# Mutations in an antibody Fv against a bacterial monooxygenase

The binder covers a helical stretch and the neighbouring strand on the surface of a bacterial antibiotic biosynthesis monooxygenase, a patch that mixes charged and nonpolar side chains. Nothing here has been measured: the structures and outcomes alike are computed predictions.

Target sequence: MISVVATITAREGGLPELLEHINDNLPSVRAEHGCIEYLPMVDAESGMAAQVNDSNVVIMLEKWETMEALHDHAIAPHMLDYREKVKDIVQSVSLKVLEPA

Starting antibody Fv: VH: QVQLQQSGPRLVRPSQTLSLTCAISGDSITAARAFYSWIRQSPSRGLEWLGRTLYNERWYNDYAVSVKSRITVNPDTSRNQFTLQLNSVTPEDTALYYCARDRRSYDDDKFTMSFYWGQGTLVTVSS VL: QSALTQPASVSGSPGQSITISCTGTSSDAEYLGSVNWYQQHPDKAPKVLLYEVSMRPSGVSSRFSGSKSGNTASLTISGLQAEDQADYHCSSEGIIELYVFGGGTKLTVL

A model of the two together, with the target as the first chain:
């Protein structure tokens, strides 16, 4: 089992548009072989002073059965189409690929 | 054994289109998880990736920002080849042009990659 | 300018180990993606030495090893040999900056 944390930073004011494209793509991603979880997440109102907030960031929490499934996801037609739609919205991406300790 | 063979003119005039062809032997151009790229090398800029094409149900192209207004990479399944077309060339496009293939494989849970480069084509852009 | 910074030159003596760095200068580079290393002898196409930071293709000597820490990838050549004298390039594939090369490093074996 492979876990992924993708931190995606949108350009100023771009997060709502980015989320729309992410949400439109969710059914296709969740139907992929080996997709266990695929969750777009944003800052919650926690009341915790230690919370770091960034209003232009979405975090993808993902689980994949195998490394092959994750790699096939990266080149799936709907992901390639999605990447083209968001290329002018996304400012940066940080990726952590994780396994159980 | 996979091989990449390049062809195309070595001299192109400014403002014209540079066209190069890369023929693949030993495997299909539609092989799964295979990327086909054009890369160039010059003394002033070193190695530069120009663009790539990938087949997964359809052909998908990605181009470097620096050339995306002028570049096209065209796969041709029937000839098992792909081409570079670079429009409106200037002397700054003078370089050694390479085609390249990289492919990912997952044999018995073992991830590996294979890499092949064409022989290179020196293209001069001058009047 | 290159988004990946390499030293222009490094040198070493036969039998020594040397390390060549490749440092990113953008947001993608803090978490460098797939990093490849290439060896290029004069008048020849680049040859892949390492892919995915540290993996060796078939036929590449175990004297070549790779690592990554933060936004810097490193190529280490142990047991330096005269035939290792060449240019060395790094590349990174990011999600936004799809594929970039470093400026290259000339290795001289003394």
């Amino acid at each position: 089992m492979i876990s992924v944390v993708a931190t995606i930073t949108a350009r100023e004011g771009g997060l709502p548009e980015l989320l729309e494209h992410i949400n439109d793509n969710l059914p296709s991603v969740r139907a992929e072989h080996g997709c266990i979880e695929y969750l777009p997440m944003v800052d919650a109102e926690s009341g915790m002073a230690a919370q770091v907030n960034d209003s232009n960031v979405v975090i993808m929490l993902e689980k994949w059965e195998t490394m092959e499934a994750l790699h096939d996801h990266a080149i799936a037609p709907h992901m390639l189409d999605y990447r083209e739609k968001v290329k002018d919205i996304v400012q940066s991406v940080s990726l952590k690929v994780l396994e159980p300790a | 054994q996979v091989q990449l063979q390049q062809s195309g003119p070595r001299l192109v005039r400014p403002s014209q289109t540079l066209s190069l062809t890369c023929a693949i032997s030993g495997d299909s151009i539609t092989a799964a998880r295979a990327f086909y790229s054009w890369i160039r090398q010059s003394p002033s800029r070193g190695l530069e990736w120009l663009g790539r094409t990938l087949y997964n149900e359809r052909w998908y192209n990605d181009y470097a920002v620096s050339v995306k207004s002028r570049i096209t990479v065209n796969p041709d399944t029937s000839r098992n080849q792909f081409t570079l077309q670079l429009n409106s060339v200037t002397p700054e496009d003078t370089a050694l042009y390479y085609c390249a293939r990289d492919r990912r494989s997952y044999d018995d849970d073992k991830f590996t990659m294979s890499f092949y480069w064409g022989q290179g084509t020196l293209v001069t852009v001058s009047s | 300018q290159s988004a990946l910074t390499q030293p222009a030159s490094v040198s070493g003596s036969p039998g020594q180990s040397i390390t060549i760095s490749c440092t990113g200068t953008s947001s993608d580079a803090e978490y460098l993606g797939s990093v490849n290393w290439y060896q290029q002898h004069p008048d020849k196409a680049p040859k892949v030495l390492l892919y995915e930071v540290s993996m060796r293709p078939s036929g590449v000597s175990s004297r070549f090893s790779g690592s990554k820490s933060g936004n810097t990838a490193s190529l280490t050549i142990s047991g330096l040999q005269a035939e290792d004298q060449a240019d060395y390039h790094c590349s990174s594939e990011g999600i936004i900056e799809l594929y970039v090369f470093g400026g290259g490093t000339k290795l001289t074996v003394l």

Residues are numbered sequentially along each chain, not by an antibody scheme. Binder residues are marked heavy or light, and all others belong to the target. Each candidate is built from and compared with the reference, the best design so far, which at first is the starting Fv.

## Heavy Y106L

What does heavy Y106L do to the interaction with the target? It is predicted to loosen it.

Heavy Tyr106, in CDR-H3, rests against Glu68 and His71 on a target helix and forms a hydrogen bond with His71. Leucine only grazes Glu68, and light Ile95 also loses its contact with Val93. A shorter side chain with no ring or hydroxyl probably cannot reach across this polar site or bond to it.

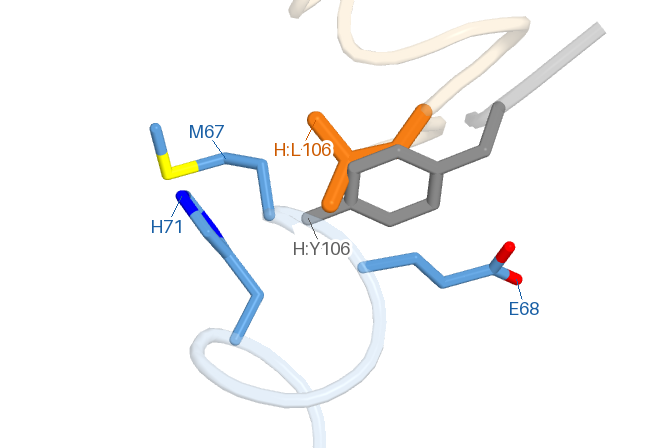
Heavy Y106L beside Met67, Glu68 and His71, with the old side chain in gray, the new one in orange and target residues in blue. In every panel, a dashed line is a polar contact in that particular model; some don't hold up in repeat predictions, and the text doesn't count them.

## Heavy N56T

Is heavy N56T positive, negative or null for affinity? Negative, by the prediction.

Heavy Asn56, in CDR-H2, hydrogen-bonds to the backbone of Ile75 and lies against Pro77. Threonine keeps the proline contact but loses the bond. Its hydroxyl sits closer to the main chain than asparagine's amide does, so it may simply fall short of the target backbone.

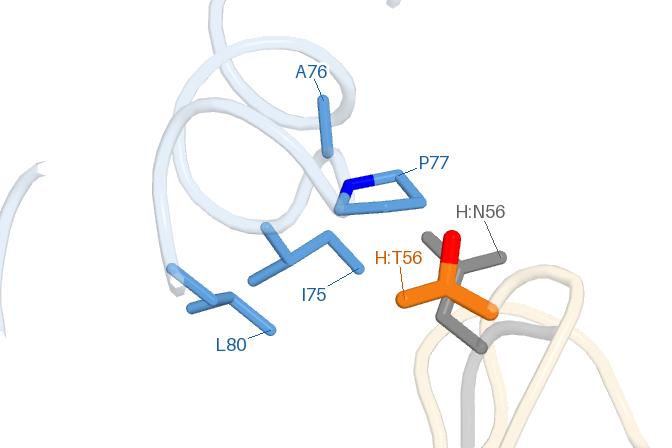
Heavy N56T with target Ile75, Ala76, Pro77 and Leu80.

## Heavy R33N/light L98W

Is the heavy R33N/light L98W candidate a stronger binder? No, it is predicted to be a much weaker one.

In the reference, heavy Arg33 of CDR-H1 forms salt bridges with Glu68 and Asp72, while light Leu98 of CDR-L3 just brushes Arg83. The candidate cannot be placed reliably on the target, so its contacts are unknown. A neutral asparagine cannot make salt bridges, and a bulky tryptophan might crowd the interface, but the blame cannot be divided between them.

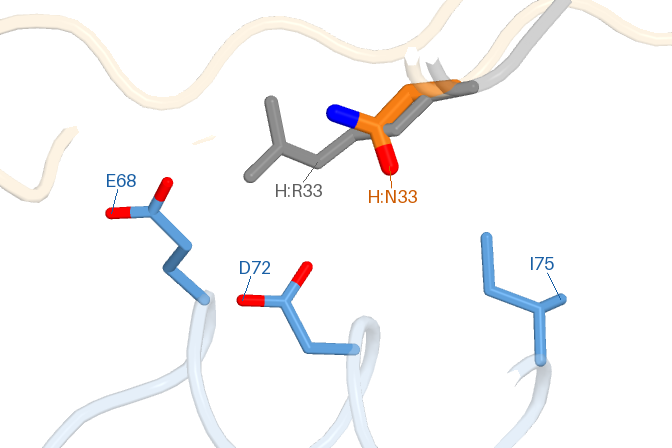
Heavy R33N with target Glu68, Asp72 and Ile75.

## Heavy Y106Q/F111N

Does heavy Y106Q/F111N improve recognition of the target? No, modelled recognition worsens.

Heavy Tyr106 and heavy Phe111, both in CDR-H3, press their rings against His71, and the tyrosine also meets Glu68. No dependable binding arrangement emerges with the two amides. Losing the aromatic surface around the histidine is a plausible cause, though the share due to heavy F111N is unknown.

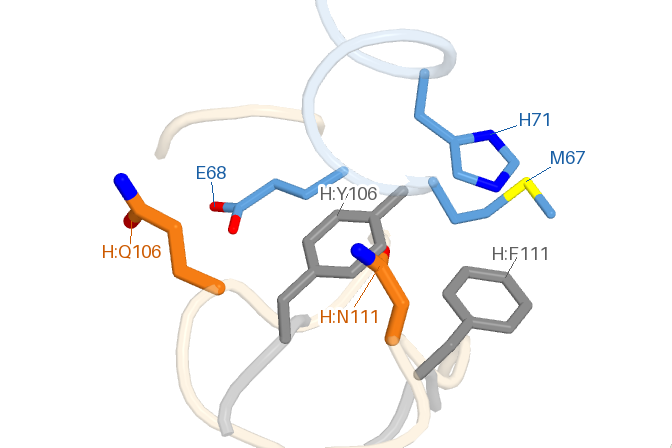
Heavy Y106Q/F111N with target Met67, Glu68 and His71.

## Heavy N56E

How does heavy N56E compare with the reference in affinity? It is predicted to fall far short.

This mutation removes the asparagine that bonds to the Ile75 backbone and touches Pro77, and the resulting complex is too uncertain to read. Glutamate is longer and negatively charged, and it cannot donate a hydrogen bond. Taken with the threonine result, this suggests that the site needs a donor of just the right reach.

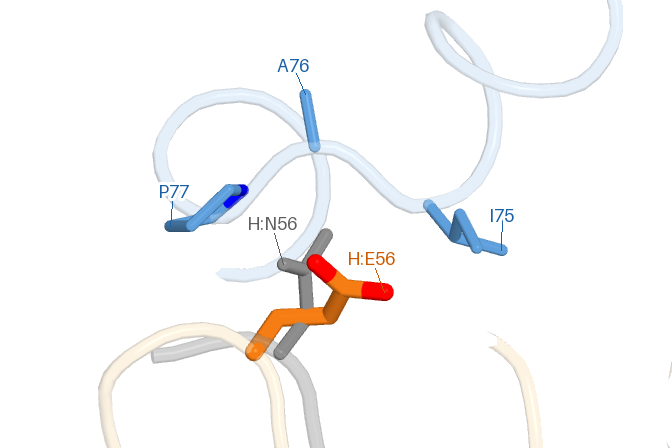
Heavy N56E with target Ile75, Ala76 and Pro77.

## Heavy Y60F

Does the heavy Y60F candidate bind more tightly or more loosely than the reference? Much more tightly, according to the prediction.

Heavy Tyr60, in CDR-H2, lies over Pro77 and Leu80, and phenylalanine touches the same residues, so the contacts alone do not explain the gain. One possibility is that the tyrosine hydroxyl must shed water beside these nonpolar side chains without finding a partner in return. Heavy Y60F is carried forward into the new reference.

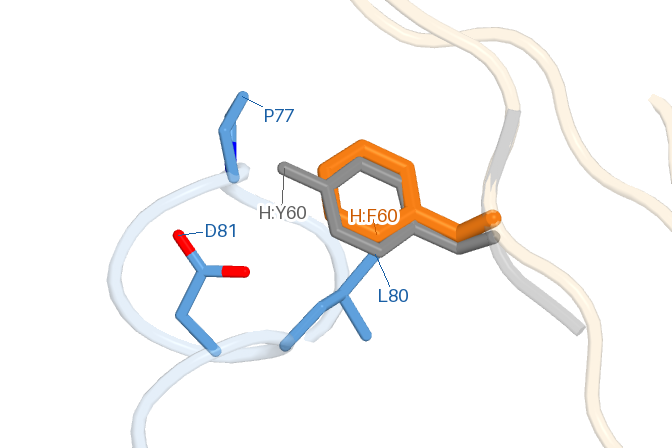
Heavy Y60F with target Pro77, Leu80 and Asp81.

## Heavy R103K/R104F

What does heavy R103K/R104F do to the interaction? It tightens it in the model.

Both positions lie in CDR-H3. Neither arginine nor lysine at heavy position 103 keeps a lasting contact with the target. Heavy Arg104 only skims His71, whereas phenylalanine settles against His71 and Ile75. Elsewhere, heavy Arg33 loses contact with Ile75, and light Tyr31 with Val93. The new ring packing is a plausible source of the gain, but neither mutation is tested alone. Both join the reference.

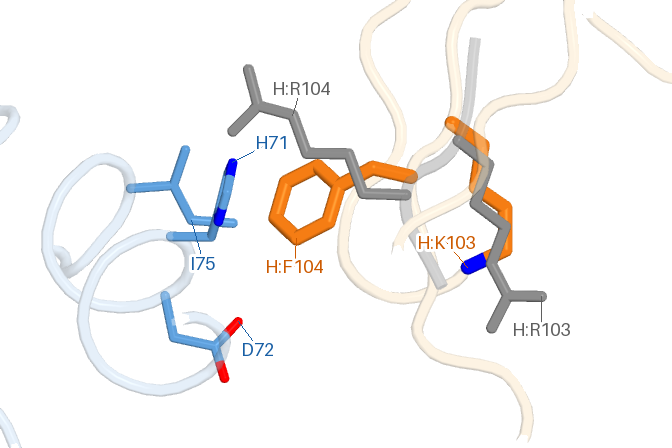
Heavy R103K/R104F with target His71, Asp72 and Ile75.

## Heavy L54Y

Is heavy L54Y positive, negative or null for affinity? Strongly negative, as computed.

Heavy Leu54, in CDR-H2, makes a nonpolar contact with Ile75, which heavy Phe35 and heavy Phe104 also touch. With tyrosine, the Fv has no trustworthy placement on the target. A long, rigid ring with a polar tip may not fit into a space that is already well occupied.

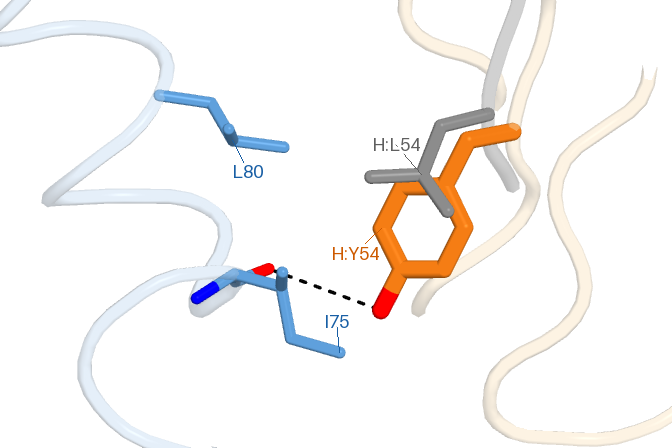
Heavy L54Y with target Ile75 and Leu80.

## Light I95F

Is the light I95F candidate a stronger binder? Yes, it is predicted to be stronger.

Light Ile95, in CDR-L3, touches Ser92 and Val93. Phenylalanine keeps Val93, extends to Arg83, Val86 and Val90, and forms a backbone hydrogen bond with Arg83. The larger ring appears to cover a valine-rich patch between the target's helix and strand. Light Ile96 also gains a contact with Val90. Light I95F joins the heavy-chain mutations in the reference.

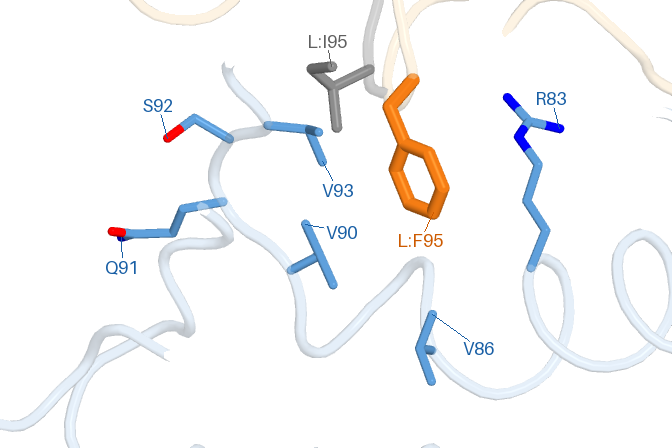
Light I95F with target Arg83, Val86, Val90, Ser92 and Val93.

## Heavy F60Y

Does heavy F60Y improve recognition of the target? No, predicted recognition worsens.

The restored tyrosine sits on Pro77 and Leu80 just as phenylalanine does, and heavy Leu54 even gains a contact with Leu80. Again the contacts do not account for the difference. The preference for phenylalanine now holds in two backgrounds, which supports the idea that the hydroxyl carries a cost here.

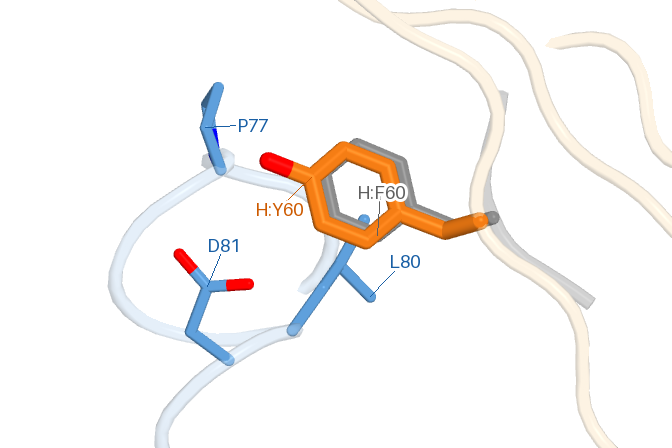
Heavy F60Y with target Pro77, Leu80 and Asp81.

## Heavy E57F/F104T

How does heavy E57F/F104T compare with the reference? Its computed affinity falls far below it.

In the reference, heavy Glu57 of CDR-H2 leans on Pro77, and heavy Phe104 covers His71 and Ile75. The candidate's position on the target is unresolved. Threonine is probably too small to replace the ring, and exchanging glutamate for a bulky nonpolar residue may disturb CDR-H2. Either or both could be responsible.

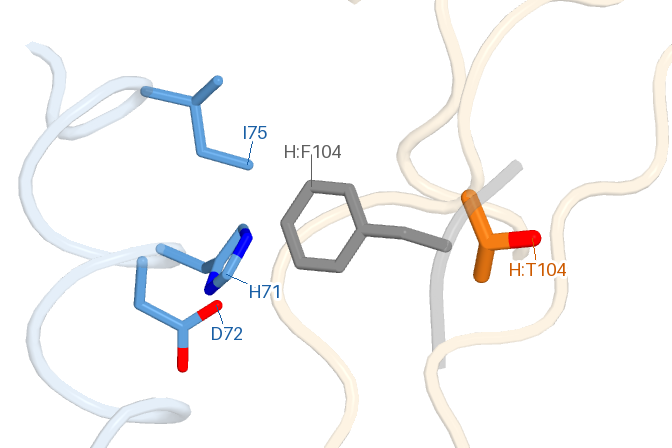
Heavy F104T, with the candidate laid onto the reference's pose, beside target His71, Asp72 and Ile75.

## Light D28P/F95R

Does the light D28P/F95R candidate bind more tightly or more loosely? It is expected to bind more loosely.

Light Asp28, in CDR-L1, has a glancing contact with Gln91, and proline makes no stable contact. Light Arg95 retains only Val93 from the phenylalanine's patch, and the salt bridge between heavy Asp62 and Arg83 disappears. A positive charge seems poorly suited to a site of valines next to Arg83, but the proline may also contribute by reshaping its loop.

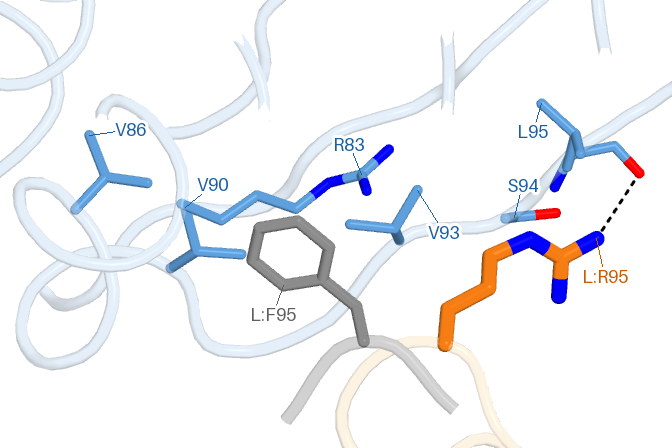
Light F95R with target Arg83, Val86, Val90 and Val93.

## Heavy F60M

What does heavy F60M do to the interaction? It loosens it in the prediction.

Methionine still touches Pro77 and Leu80, but other contacts shift. Heavy Asn56 leaves Pro77, heavy Tyr106 loses a hydrogen bond to the Met67 backbone, and light Ile96 leaves Val90. A new salt bridge between heavy Lys68 and Glu84 apparently does not compensate. Nonpolar character alone seems insufficient, and a flat, rigid ring may seat the Fv better than a flexible chain.

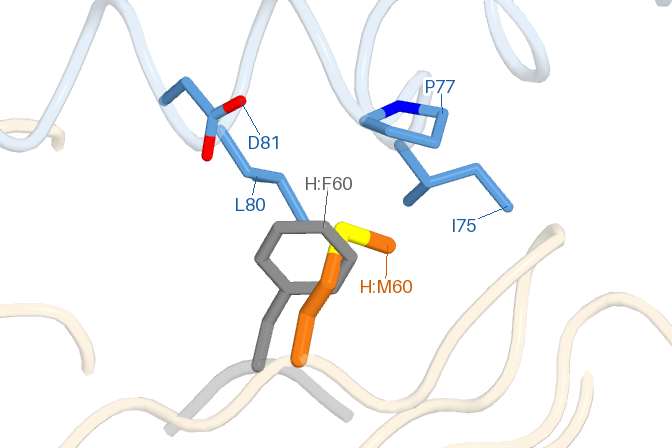
Heavy F60M with target Ile75, Pro77, Leu80 and Asp81.

## Heavy L54Y with light Phe95 in place

Is heavy L54Y positive, negative or null for affinity in this background? The prediction is again strongly negative.

This time the contacts can be read. Where leucine touches Ile75, tyrosine touches Leu80 instead. Heavy Phe104 loses His71, and heavy Tyr106 loses both its packing and its hydrogen bond with Met67. The larger side chain appears to shift the interface enough to unsettle CDR-H3.

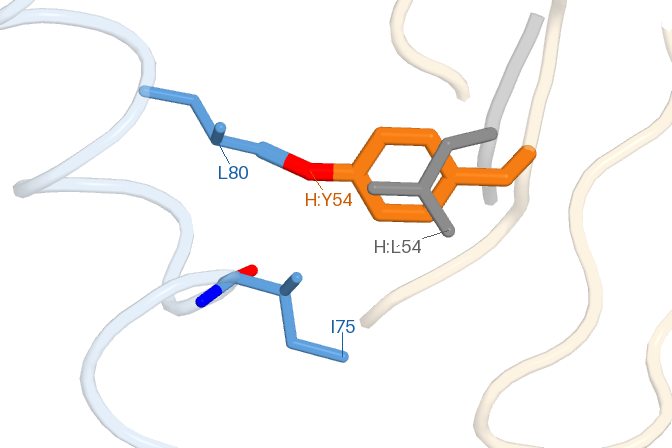
Heavy L54Y beside target Ile75 and Leu80.

## Light F95W

Is the light F95W candidate a stronger binder? No, it is predicted to bind about as well.

Tryptophan keeps the packing with Arg83, Val86, Val90 and Val93, adds Lys87, and hydrogen-bonds to the backbones of Lys87 and Val90. However, the backbone hydrogen bond with Arg83 is lost, as is the salt bridge from heavy Asp62 to Arg83. The gains and losses may cancel. The reference keeps phenylalanine.

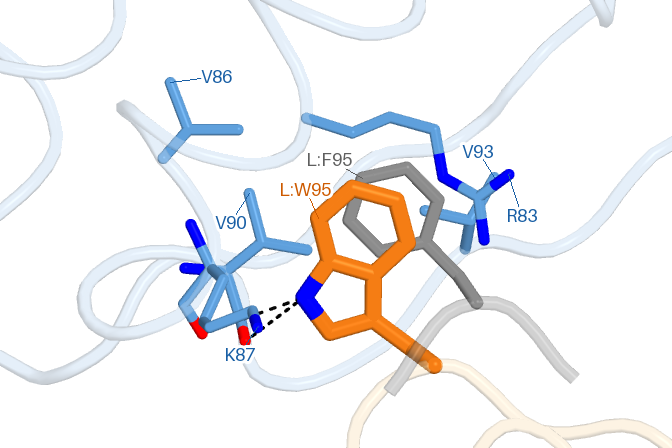
Light F95W with target Arg83, Val86, Lys87, Val90 and Val93.

## Heavy Y106L with heavy Phe104 in place

Does heavy Y106L improve recognition in this background? No, computed recognition worsens here too.

Heavy Tyr106 now lies against Met67, Glu68 and His71, with hydrogen bonds to His71 and the Met67 backbone. Leucine keeps only Glu68. Heavy Arg33 also loses its packing against Glu68, and heavy Phe104 against Ile75. The improvements elsewhere do not seem to make the tyrosine dispensable.

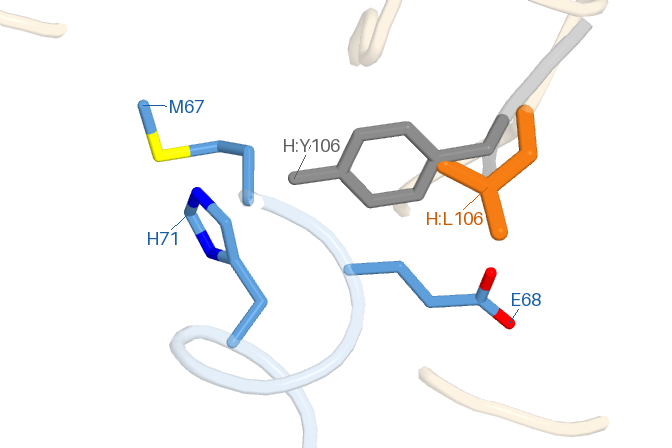
Heavy Y106L with target Met67, Glu68 and His71.

## The resulting design

The best design overall carries heavy Y60F/R103K/R104F and light I95F, and it is predicted to bind far better than the starting Fv.

Its sequence: VH: QVQLQQSGPRLVRPSQTLSLTCAISGDSITAARAFYSWIRQSPSRGLEWLGRTLYNERWFNDYAVSVKSRITVNPDTSRNQFTLQLNSVTPEDTALYYCARDKFSYDDDKFTMSFYWGQGTLVTVSS VL: QSALTQPASVSGSPGQSITISCTGTSSDAEYLGSVNWYQQHPDKAPKVLLYEVSMRPSGVSSRFSGSKSGNTASLTISGLQAEDQADYHCSSEGFIELYVFGGGTKLTVL

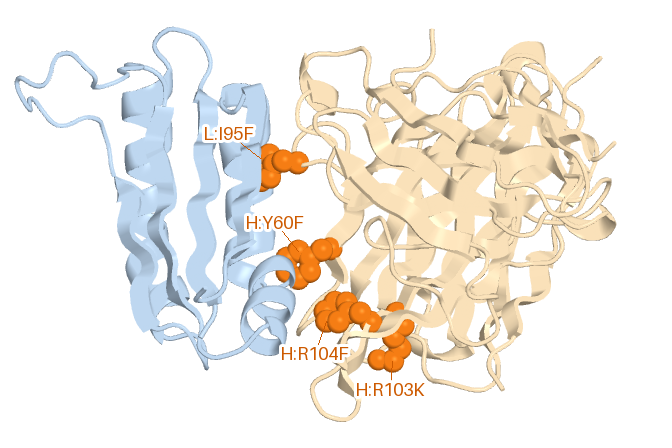
The whole final complex, with the target in pale blue, the binder in pale orange and the side chains that differ from the start as orange spheres.

## What this target wants from a binder

The predictions favor aromatic rings at several sites. At heavy position 60, phenylalanine suits Pro77 and Leu80 better than tyrosine or methionine. At light position 95, phenylalanine or tryptophan covers the valines beside Arg83. At heavy position 106, tyrosine supplies both packing and hydrogen bonds near His71. Heavy Phe104 and heavy Phe111 also meet that histidine, although the evidence for them comes only from paired mutations.

Around Ile75, the predictions favor a close fit, with leucine at heavy position 54 against the side chain and asparagine at heavy position 56 bonded to the backbone. The best design also keeps complementary charges: heavy Arg33 with Glu68 and Asp72, heavy Arg58 with Asp81, and heavy Asp62 with Arg83. None of these charged residues is tested alone.

The predictions argue most strongly against tyrosine at heavy position 54 and glutamate at heavy position 56. They also disfavor threonine at heavy position 56 and candidates that trade the interface's aromatic rings for smaller, more flexible or charged side chains.